Designing a nanobody against YheE

The target is YheE, a protein from Bacillaceae, and the sequence used here may be only one domain of it. Its binding site brings together a helical stretch, several strand residues and neighbouring loops, offering a mix of aromatic, aliphatic and charged side chains.

Target sequence: MFSHFQYKSVGLKARKPKWEISFFYQGSYYRALYLHDGQFDWFEPAPPESEQEKLQSQIHELMLFHVYEK

Starting nanobody (VHH), 121 residues: EVQLVESGGGTVQPGGSLRLSCEVSGTTSPIVIMGWDRQAPGKQRELVATIENDGETDYADSVKGRFAISRDKDKNTVYLEMNNLKPEDTAVYYCDVNLYDRGRFKIDESWGQGTQVTVSS

Residues are numbered sequentially along each chain, not by an antibody scheme. All structures and outcomes here are computed rather than measured, so real binding may differ.

In the starting model, the binder's third complementarity-determining region, CDR3, reaches from target Arg15 across His36 to the helical residues Leu64, Tyr68 and Glu69. CDR1 lies against target Pro17 and Tyr68, with CDR2 and the framework adding further contacts. Each mutant is made from the best design so far, called the incumbent, and compared with it. Every change is in the binder.

What happens on changing glutamate 109 to asparagine in CDR3? The mutant ranks far lower, and the starting design remains the incumbent. Binder Glu109 rests against target Arg15 and forms a salt bridge with it. Asparagine is shorter and neutral, so losing that charge pairing is a plausible cause. The mutant cannot be placed reliably on the target, which leaves its own contacts unknown.

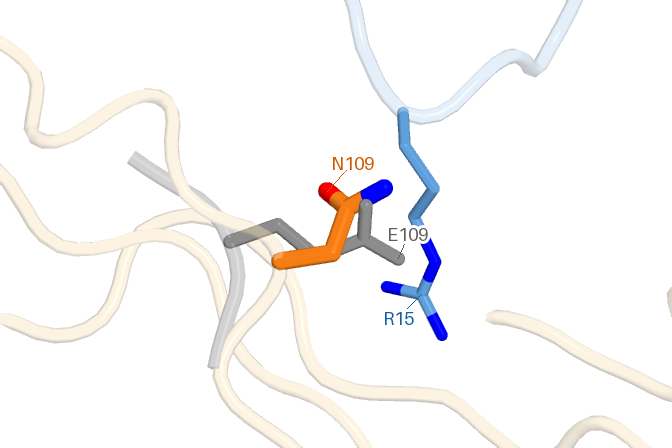
Glutamate 109 to asparagine beside target Arg15, overlaid on the earlier design's pose, with the old side chain gray, the new one orange and the target's residues blue. Each close-up shows one of several predicted models, with close polar atoms joined by dashes; the text follows the consensus of the predictions, so the two can differ.

How does isoleucine 107 to valine, also in CDR3, fare? It underperforms in silico and is dropped. Binder Ile107 nestles among target Pro17, Trp19, His36 and Tyr68, while its backbone hydrogen bonds to that of His36. Valine keeps the branched, nonpolar character but is a carbon smaller and may fill this space less well. No dependable model of the complex emerges to confirm that.

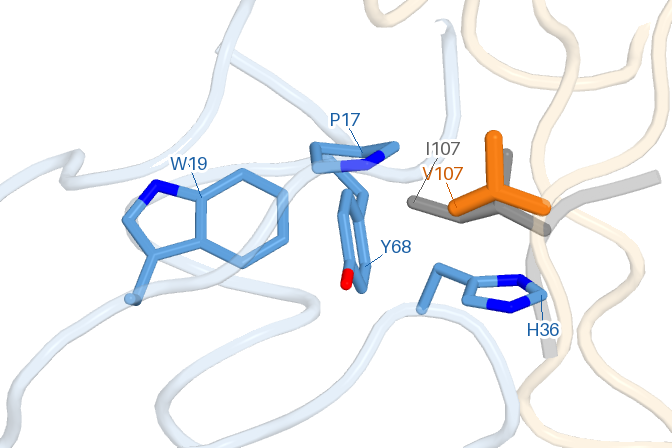
Isoleucine 107 to valine, with target Pro17, Trp19, His36 and Tyr68.

What if aspartate 96 to glutamine is combined with tyrosine 100 to phenylalanine? This CDR3 mutant is expected to be a much weaker binder, and neither change is kept. Binder Asp96 engages target Arg15 through a salt bridge and a backbone hydrogen bond, while binder Tyr100 leans on target Leu64 and Tyr68. Glutamine removes the negative charge and phenylalanine removes a hydroxyl. With the mutant's position uncertain and the changes made together, the blame cannot be divided.

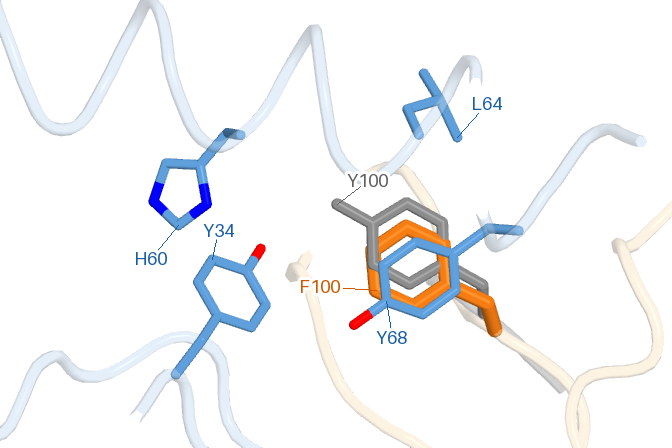
Tyrosine 100 to phenylalanine, with target Tyr34, His60, Leu64 and Tyr68.

And what if tyrosine 100 to phenylalanine comes with threonine 57 to isoleucine in CDR2? This pair also ranks far lower and is discarded. Binder Thr57 has no consistent contact with the target, and phenylalanine retains the ring that meets target Leu64 and Tyr68. The old contacts therefore do not explain the drop, and the prediction is too uncertain to supply new ones.

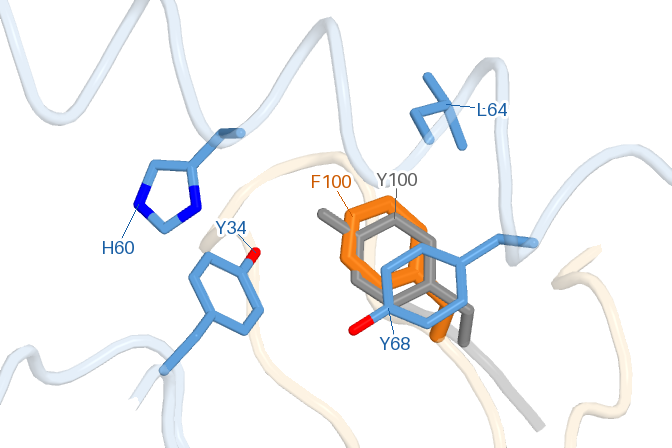
Target Tyr34, His60, Leu64 and Tyr68 around the change of tyrosine 100 to phenylalanine.

What does asparagine 98 to tryptophan do in CDR3? It outperforms the starting design in silico and becomes the incumbent. Binder Asn98 hydrogen bonds to target Arg15, including its backbone. Tryptophan instead lays its broad ring system against target Lys16, Pro17 and His36, which suggests that covering this patch is worth more than the polar contacts it replaces.

The whole binder also shifts. Its Ile33 gains target Trp19, and its Leu47 and Thr50 settle against target Leu12. Meanwhile binder Pro30 leaves target Tyr68, binder Asp58 leaves target Lys13, and binder Asp37 loses a salt bridge to target Arg15. Some of the benefit may come from this new seating.

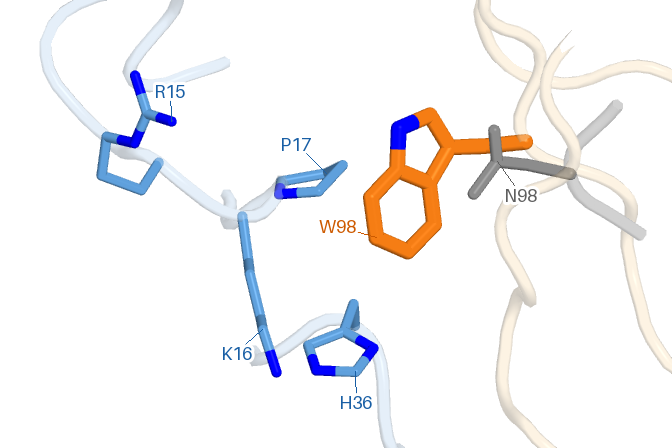
Asparagine 98 to tryptophan, with target Arg15, Lys16, Pro17 and His36.

How does CDR2 take asparagine 53 to methionine together with aspartate 54 to glutamate? The mutant is expected to be a weaker binder, so the incumbent stands. Binder Asn53 hydrogen bonds to the backbone of target Val67, whereas methionine has no side-chain donor and finds no lasting contact. At binder position 54, either acid rests against target Lys70. A hydrogen bond from binder Glu52 to target Trp19 also disappears. The lost bonds could account for the decline, though neither change is tested alone.

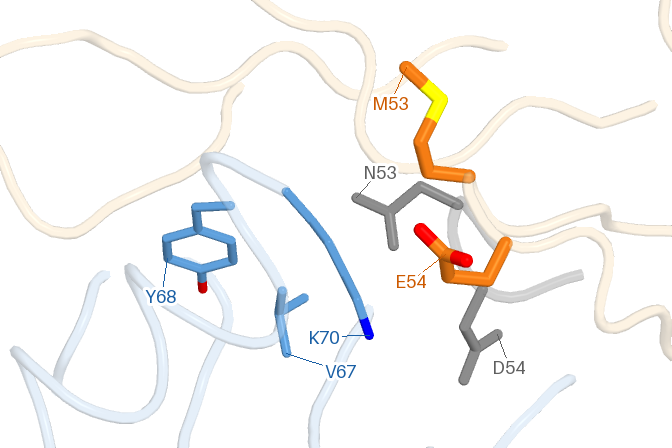
Asparagine 53 to methionine and aspartate 54 to glutamate, with target Val67, Tyr68 and Lys70.

What follows from glutamate 52 to leucine in CDR2 plus lysine 106 to arginine in CDR3? The mutant ranks higher, and both changes join Trp98 in the new incumbent. Binder Glu52 hydrogen bonds to target Ser9 and Trp19, which leucine only grazes. Binder Arg106 lies against target Asp37, just as lysine does. These contacts offer no clear explanation. Leucine may avoid the cost of partly burying a charge, or arginine may suit its acidic neighbour better, but the credit belongs to the pair.

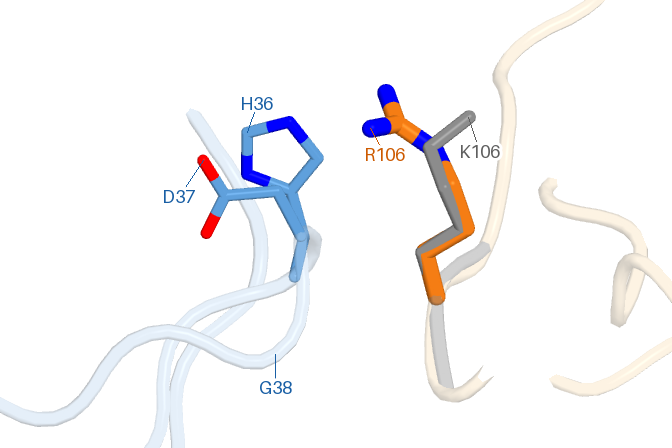
Lysine 106 to arginine, with target His36, Asp37 and Gly38.

What does tyrosine 100 to phenylalanine do by itself in this incumbent? It ranks about level, and tyrosine stays. Either ring contacts target Leu64, Tyr68 and Glu69. Nearby, binder Arg106 gains a hydrogen bond to target His36, while binder Phe105 loses its backbone bond to target Gly38. The hydroxyl appears dispensable here. That casts suspicion on the partner changes in the earlier pairs, although those were made in a different background.

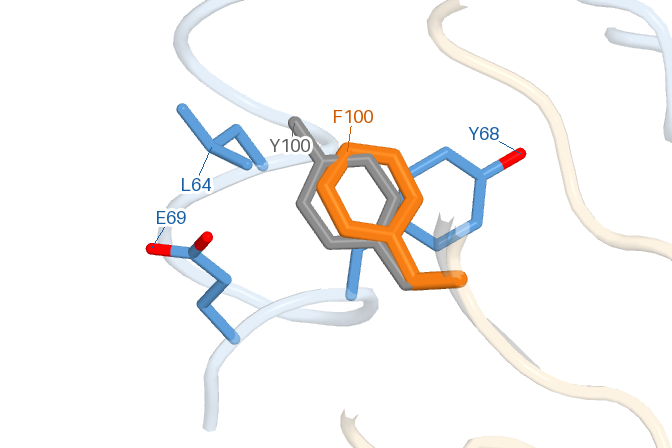
Tyrosine 100 to phenylalanine, with target Leu64, Tyr68 and Glu69.

What about reversing a CDR2 charge, with glutamate 56 to lysine? Predicted binding is essentially unchanged, and the change is not adopted. Binder Glu56 only brushes target Ser9, and lysine makes no persistent contact. The position seems too peripheral for its charge to matter much.

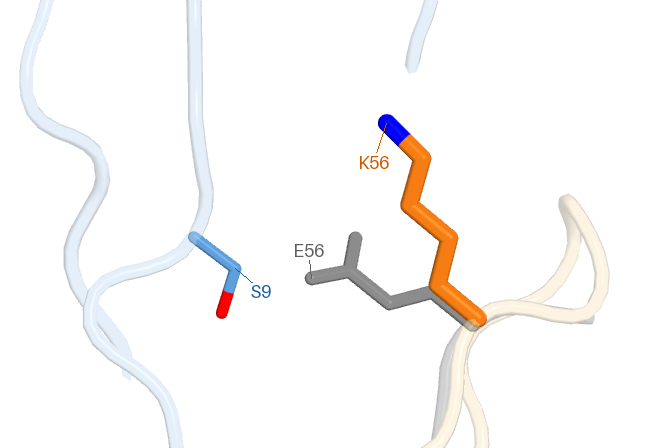
Glutamate 56 to lysine, with target Ser9.

How does CDR3 respond to tyrosine 100 to tryptophan with isoleucine 107 to phenylalanine? The mutant underperforms heavily in silico and is set aside. In the incumbent, Tyr100 covers target Leu64, Tyr68 and Glu69, and Ile107 fits among target Pro17, Trp19, His36 and Tyr68. Both replacements are bulkier, so crowding is a reasonable guess. Without a trustworthy structure for the mutant, either change or both could be responsible.

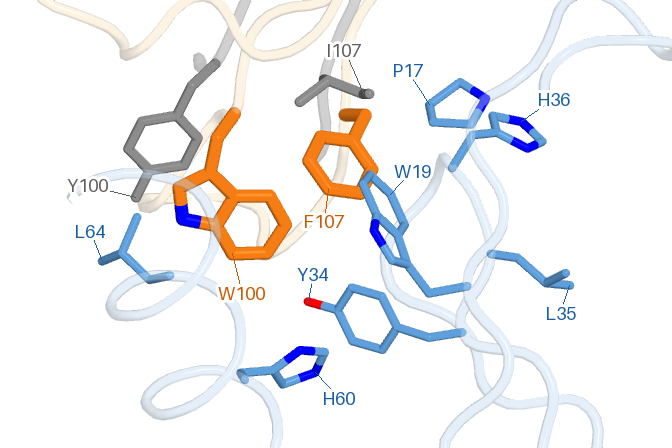
Isoleucine 107 to phenylalanine and tyrosine 100 to tryptophan, with target Pro17, Trp19, Tyr34, Leu35, His36, His60 and Leu64.

Where does tyrosine 59 to phenylalanine, in CDR2, land? It ranks alongside the incumbent, which is retained. Both rings make only glancing contact with target Leu12, so the hydroxyl probably contributes little to the interface.

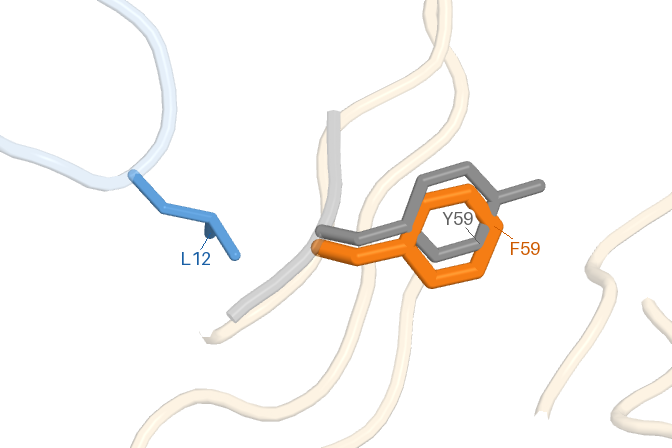
Tyrosine 59 to phenylalanine, with target Leu12.

What comes of tyrosine 100 to alanine together with isoleucine 107 to valine? The result is expected to be a far weaker binder and is not carried forward. Binder Ala100 still touches target Tyr68 but no longer reaches Leu64 or Glu69. Binder Val107 keeps the backbone bond to target His36 and contact with His36 and Tyr68, yet loses Pro17 and Trp19. Binder Ile33 also parts from target Trp19, while binder Pro30 regains target Tyr68. The smaller side chains appear to leave the nonpolar centre underfilled, consistent with the earlier result for valine alone.

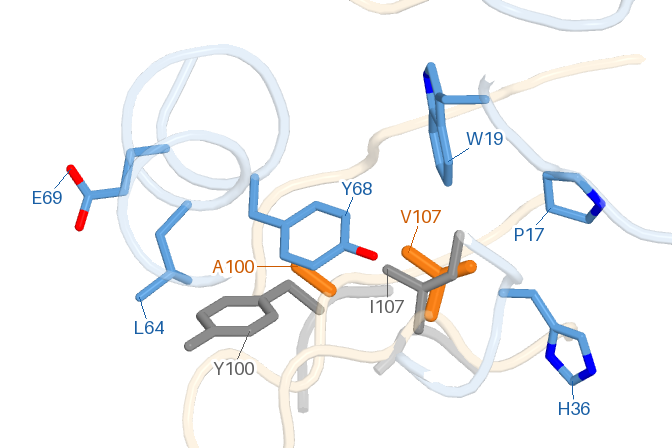
Isoleucine 107 to valine and tyrosine 100 to alanine, with target Pro17, Trp19, His36, Leu64, Tyr68 and Glu69.

How does tryptophan 98 to phenylalanine fare alongside tyrosine 100 to phenylalanine? The mutant ranks far lower, leaving the incumbent in place. It has no reliably predicted arrangement on the target. Because the change at binder position 100 is neutral alone in this same incumbent, the loss of Trp98 is the likely cause, by itself or in combination. Phenylalanine may neither span target Lys16, Pro17 and His36 as tryptophan does nor compensate with hydrogen bonds like those of the original asparagine.

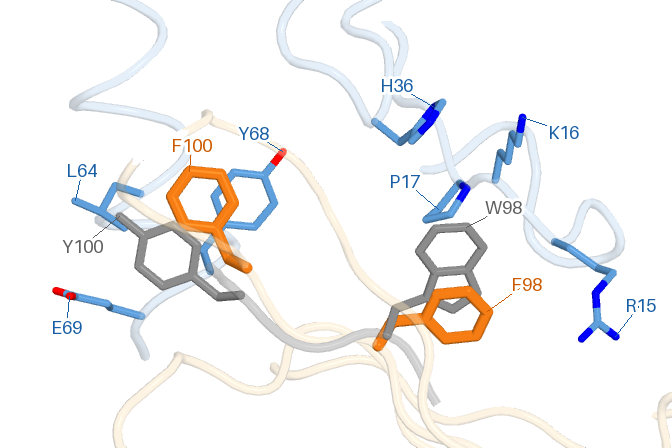
Tyrosine 100 to phenylalanine and tryptophan 98 to phenylalanine, with target Arg15, Lys16, Pro17, His36, Leu64, Tyr68 and Glu69.

What is the effect of arginine 102 to lysine in CDR3? The mutant performs about the same in silico, and arginine is kept. Binder Arg102 forms a salt bridge with target Glu69, while lysine, despite its matching charge, holds no regular contact. This bridge apparently adds little, perhaps because water competes well for the charged groups.

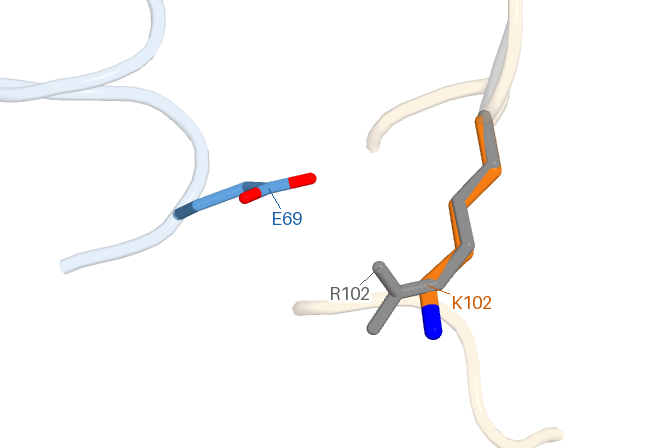
Arginine 102 to lysine, with target Glu69.

What happens with threonine 50 to serine in CDR2 and tyrosine 100 to aspartate in CDR3? A much weaker binder is expected, and both changes are dropped. Binder Thr50 sits against target Leu12, and serine lacks its methyl group. Aspartate replaces the ring covering target Leu64 and Tyr68 with a short acid near target Glu69, inviting repulsion. That looks the harsher change chemically, but it is not isolated, and the mutant's placement is unresolved.

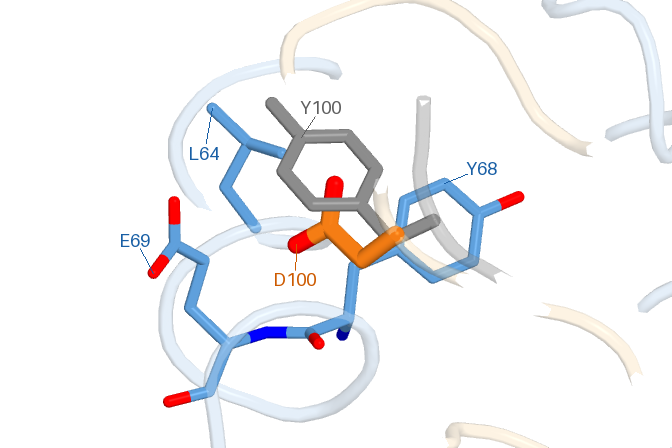
Tyrosine 100 to aspartate, overlaid on the earlier design's pose, with target Leu64, Tyr68 and Glu69.

How about threonine 50 to lysine? It ranks roughly even with the incumbent, so threonine remains. The longer side chain preserves contact with target Leu12, extends along Gly11, and hydrogen bonds to the target backbone at Val10 and Gly11. Binder Asp58 also gains target Gly11, while binder Val32 loses target Trp19. The gains and the loss may offset each other, and extra contacts need not mean a higher rank.

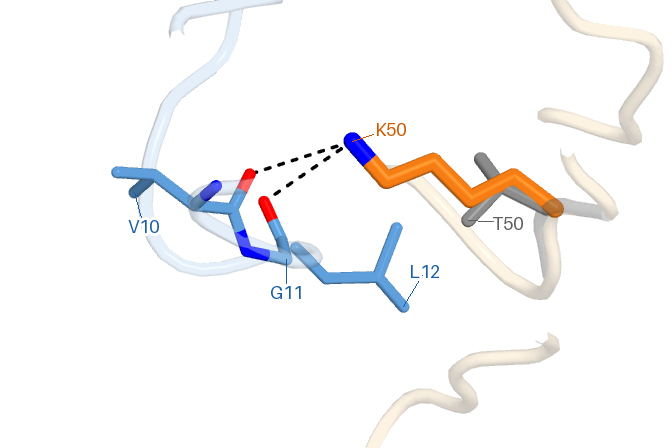
Threonine 50 to lysine, with target Val10, Gly11 and Leu12.

What does aspartate 54 to valine bring to CDR2? Expected binding stays about the same, and the incumbent holds. Binder Asp54 only skims target Lys70 in this design. Valine sits more closely against it, and binder Asn53 gains a hydrogen bond to its backbone. Since Lys70 ends the target chain shown and may be mobile, contacts there could be worth little.

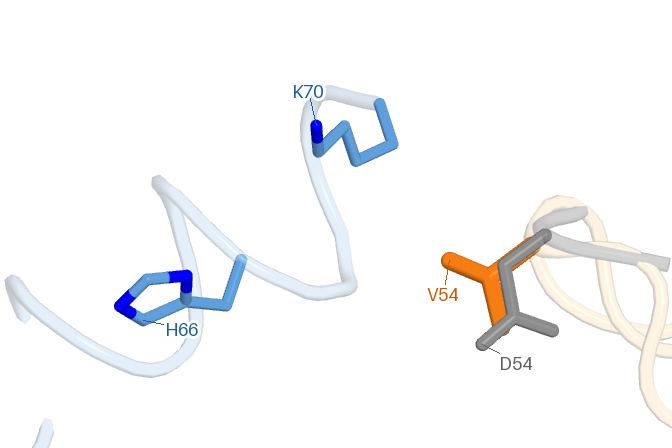
Aspartate 54 to valine, with target His66 and Lys70.

What results from phenylalanine 105 to threonine with isoleucine 107 to glutamine? This CDR3 mutant underperforms in silico by a wide margin and is rejected. Binder Phe105 lies against target His60 and Leu64 and makes a backbone hydrogen bond to target Gly38, while binder Ile107 occupies the patch beside target Trp19 and His36. Both replacements are polar and probably suit these surfaces poorly. The model finds no convincing placement, and the separate effects are unknown.

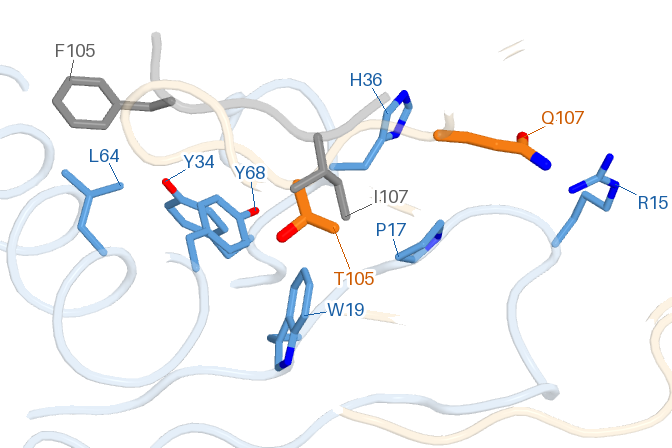
Phenylalanine 105 to threonine and isoleucine 107 to glutamine, overlaid on the earlier design's pose, with target Arg15, Pro17, Trp19, Tyr34, His36, Leu64 and Tyr68.

The best design overall carries asparagine 98 to tryptophan, glutamate 52 to leucine and lysine 106 to arginine. It ranks far higher than the start, and its interface is predicted with moderate confidence.

Final sequence: EVQLVESGGGTVQPGGSLRLSCEVSGTTSPIVIMGWDRQAPGKQRELVATILNDGETDYADSVKGRFAISRDKDKNTVYLEMNNLKPEDTAVYYCDVWLYDRGRFRIDESWGQGTQVTVSS

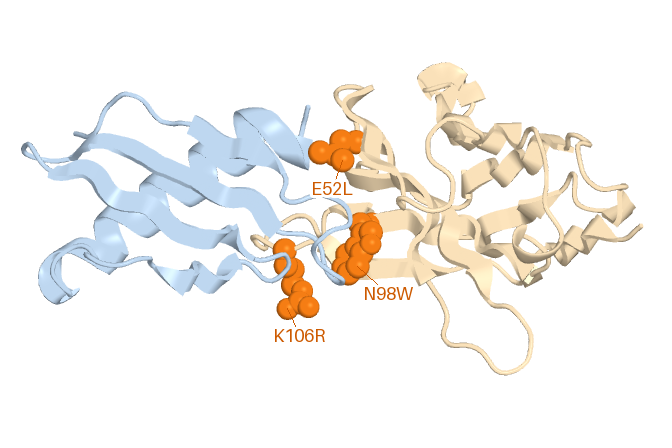
The whole final complex, with the target pale blue, the binder pale orange and the side chains that differ from the start as orange spheres.

What, then, does YheE want from a binder? The predictions favor a CDR3 with well-fitted nonpolar side chains: tryptophan at 98 against target Lys16, Pro17 and His36, tyrosine or phenylalanine at 100 against target Leu64 and Tyr68, and isoleucine at 107 among target Pro17, Trp19, His36 and Tyr68. They also favor binder Glu109 facing target Arg15, and binder Leu52 and Arg106 taken together. Evidence from paired changes supports keeping the binder's Phe105 ring, its Asp96 acid and its hydrogen-bonding Asn53.

The predictions disfavor asparagine at binder position 109, valine at 107 and probably phenylalanine at 98. Paired changes that shrink, enlarge or add polarity at 100 or 107 all rank far lower. Binder positions 50, 54, 56, 59 and 102 accept the single changes tried with little effect, so the room for variation appears to lie there, around a closely fitted centre.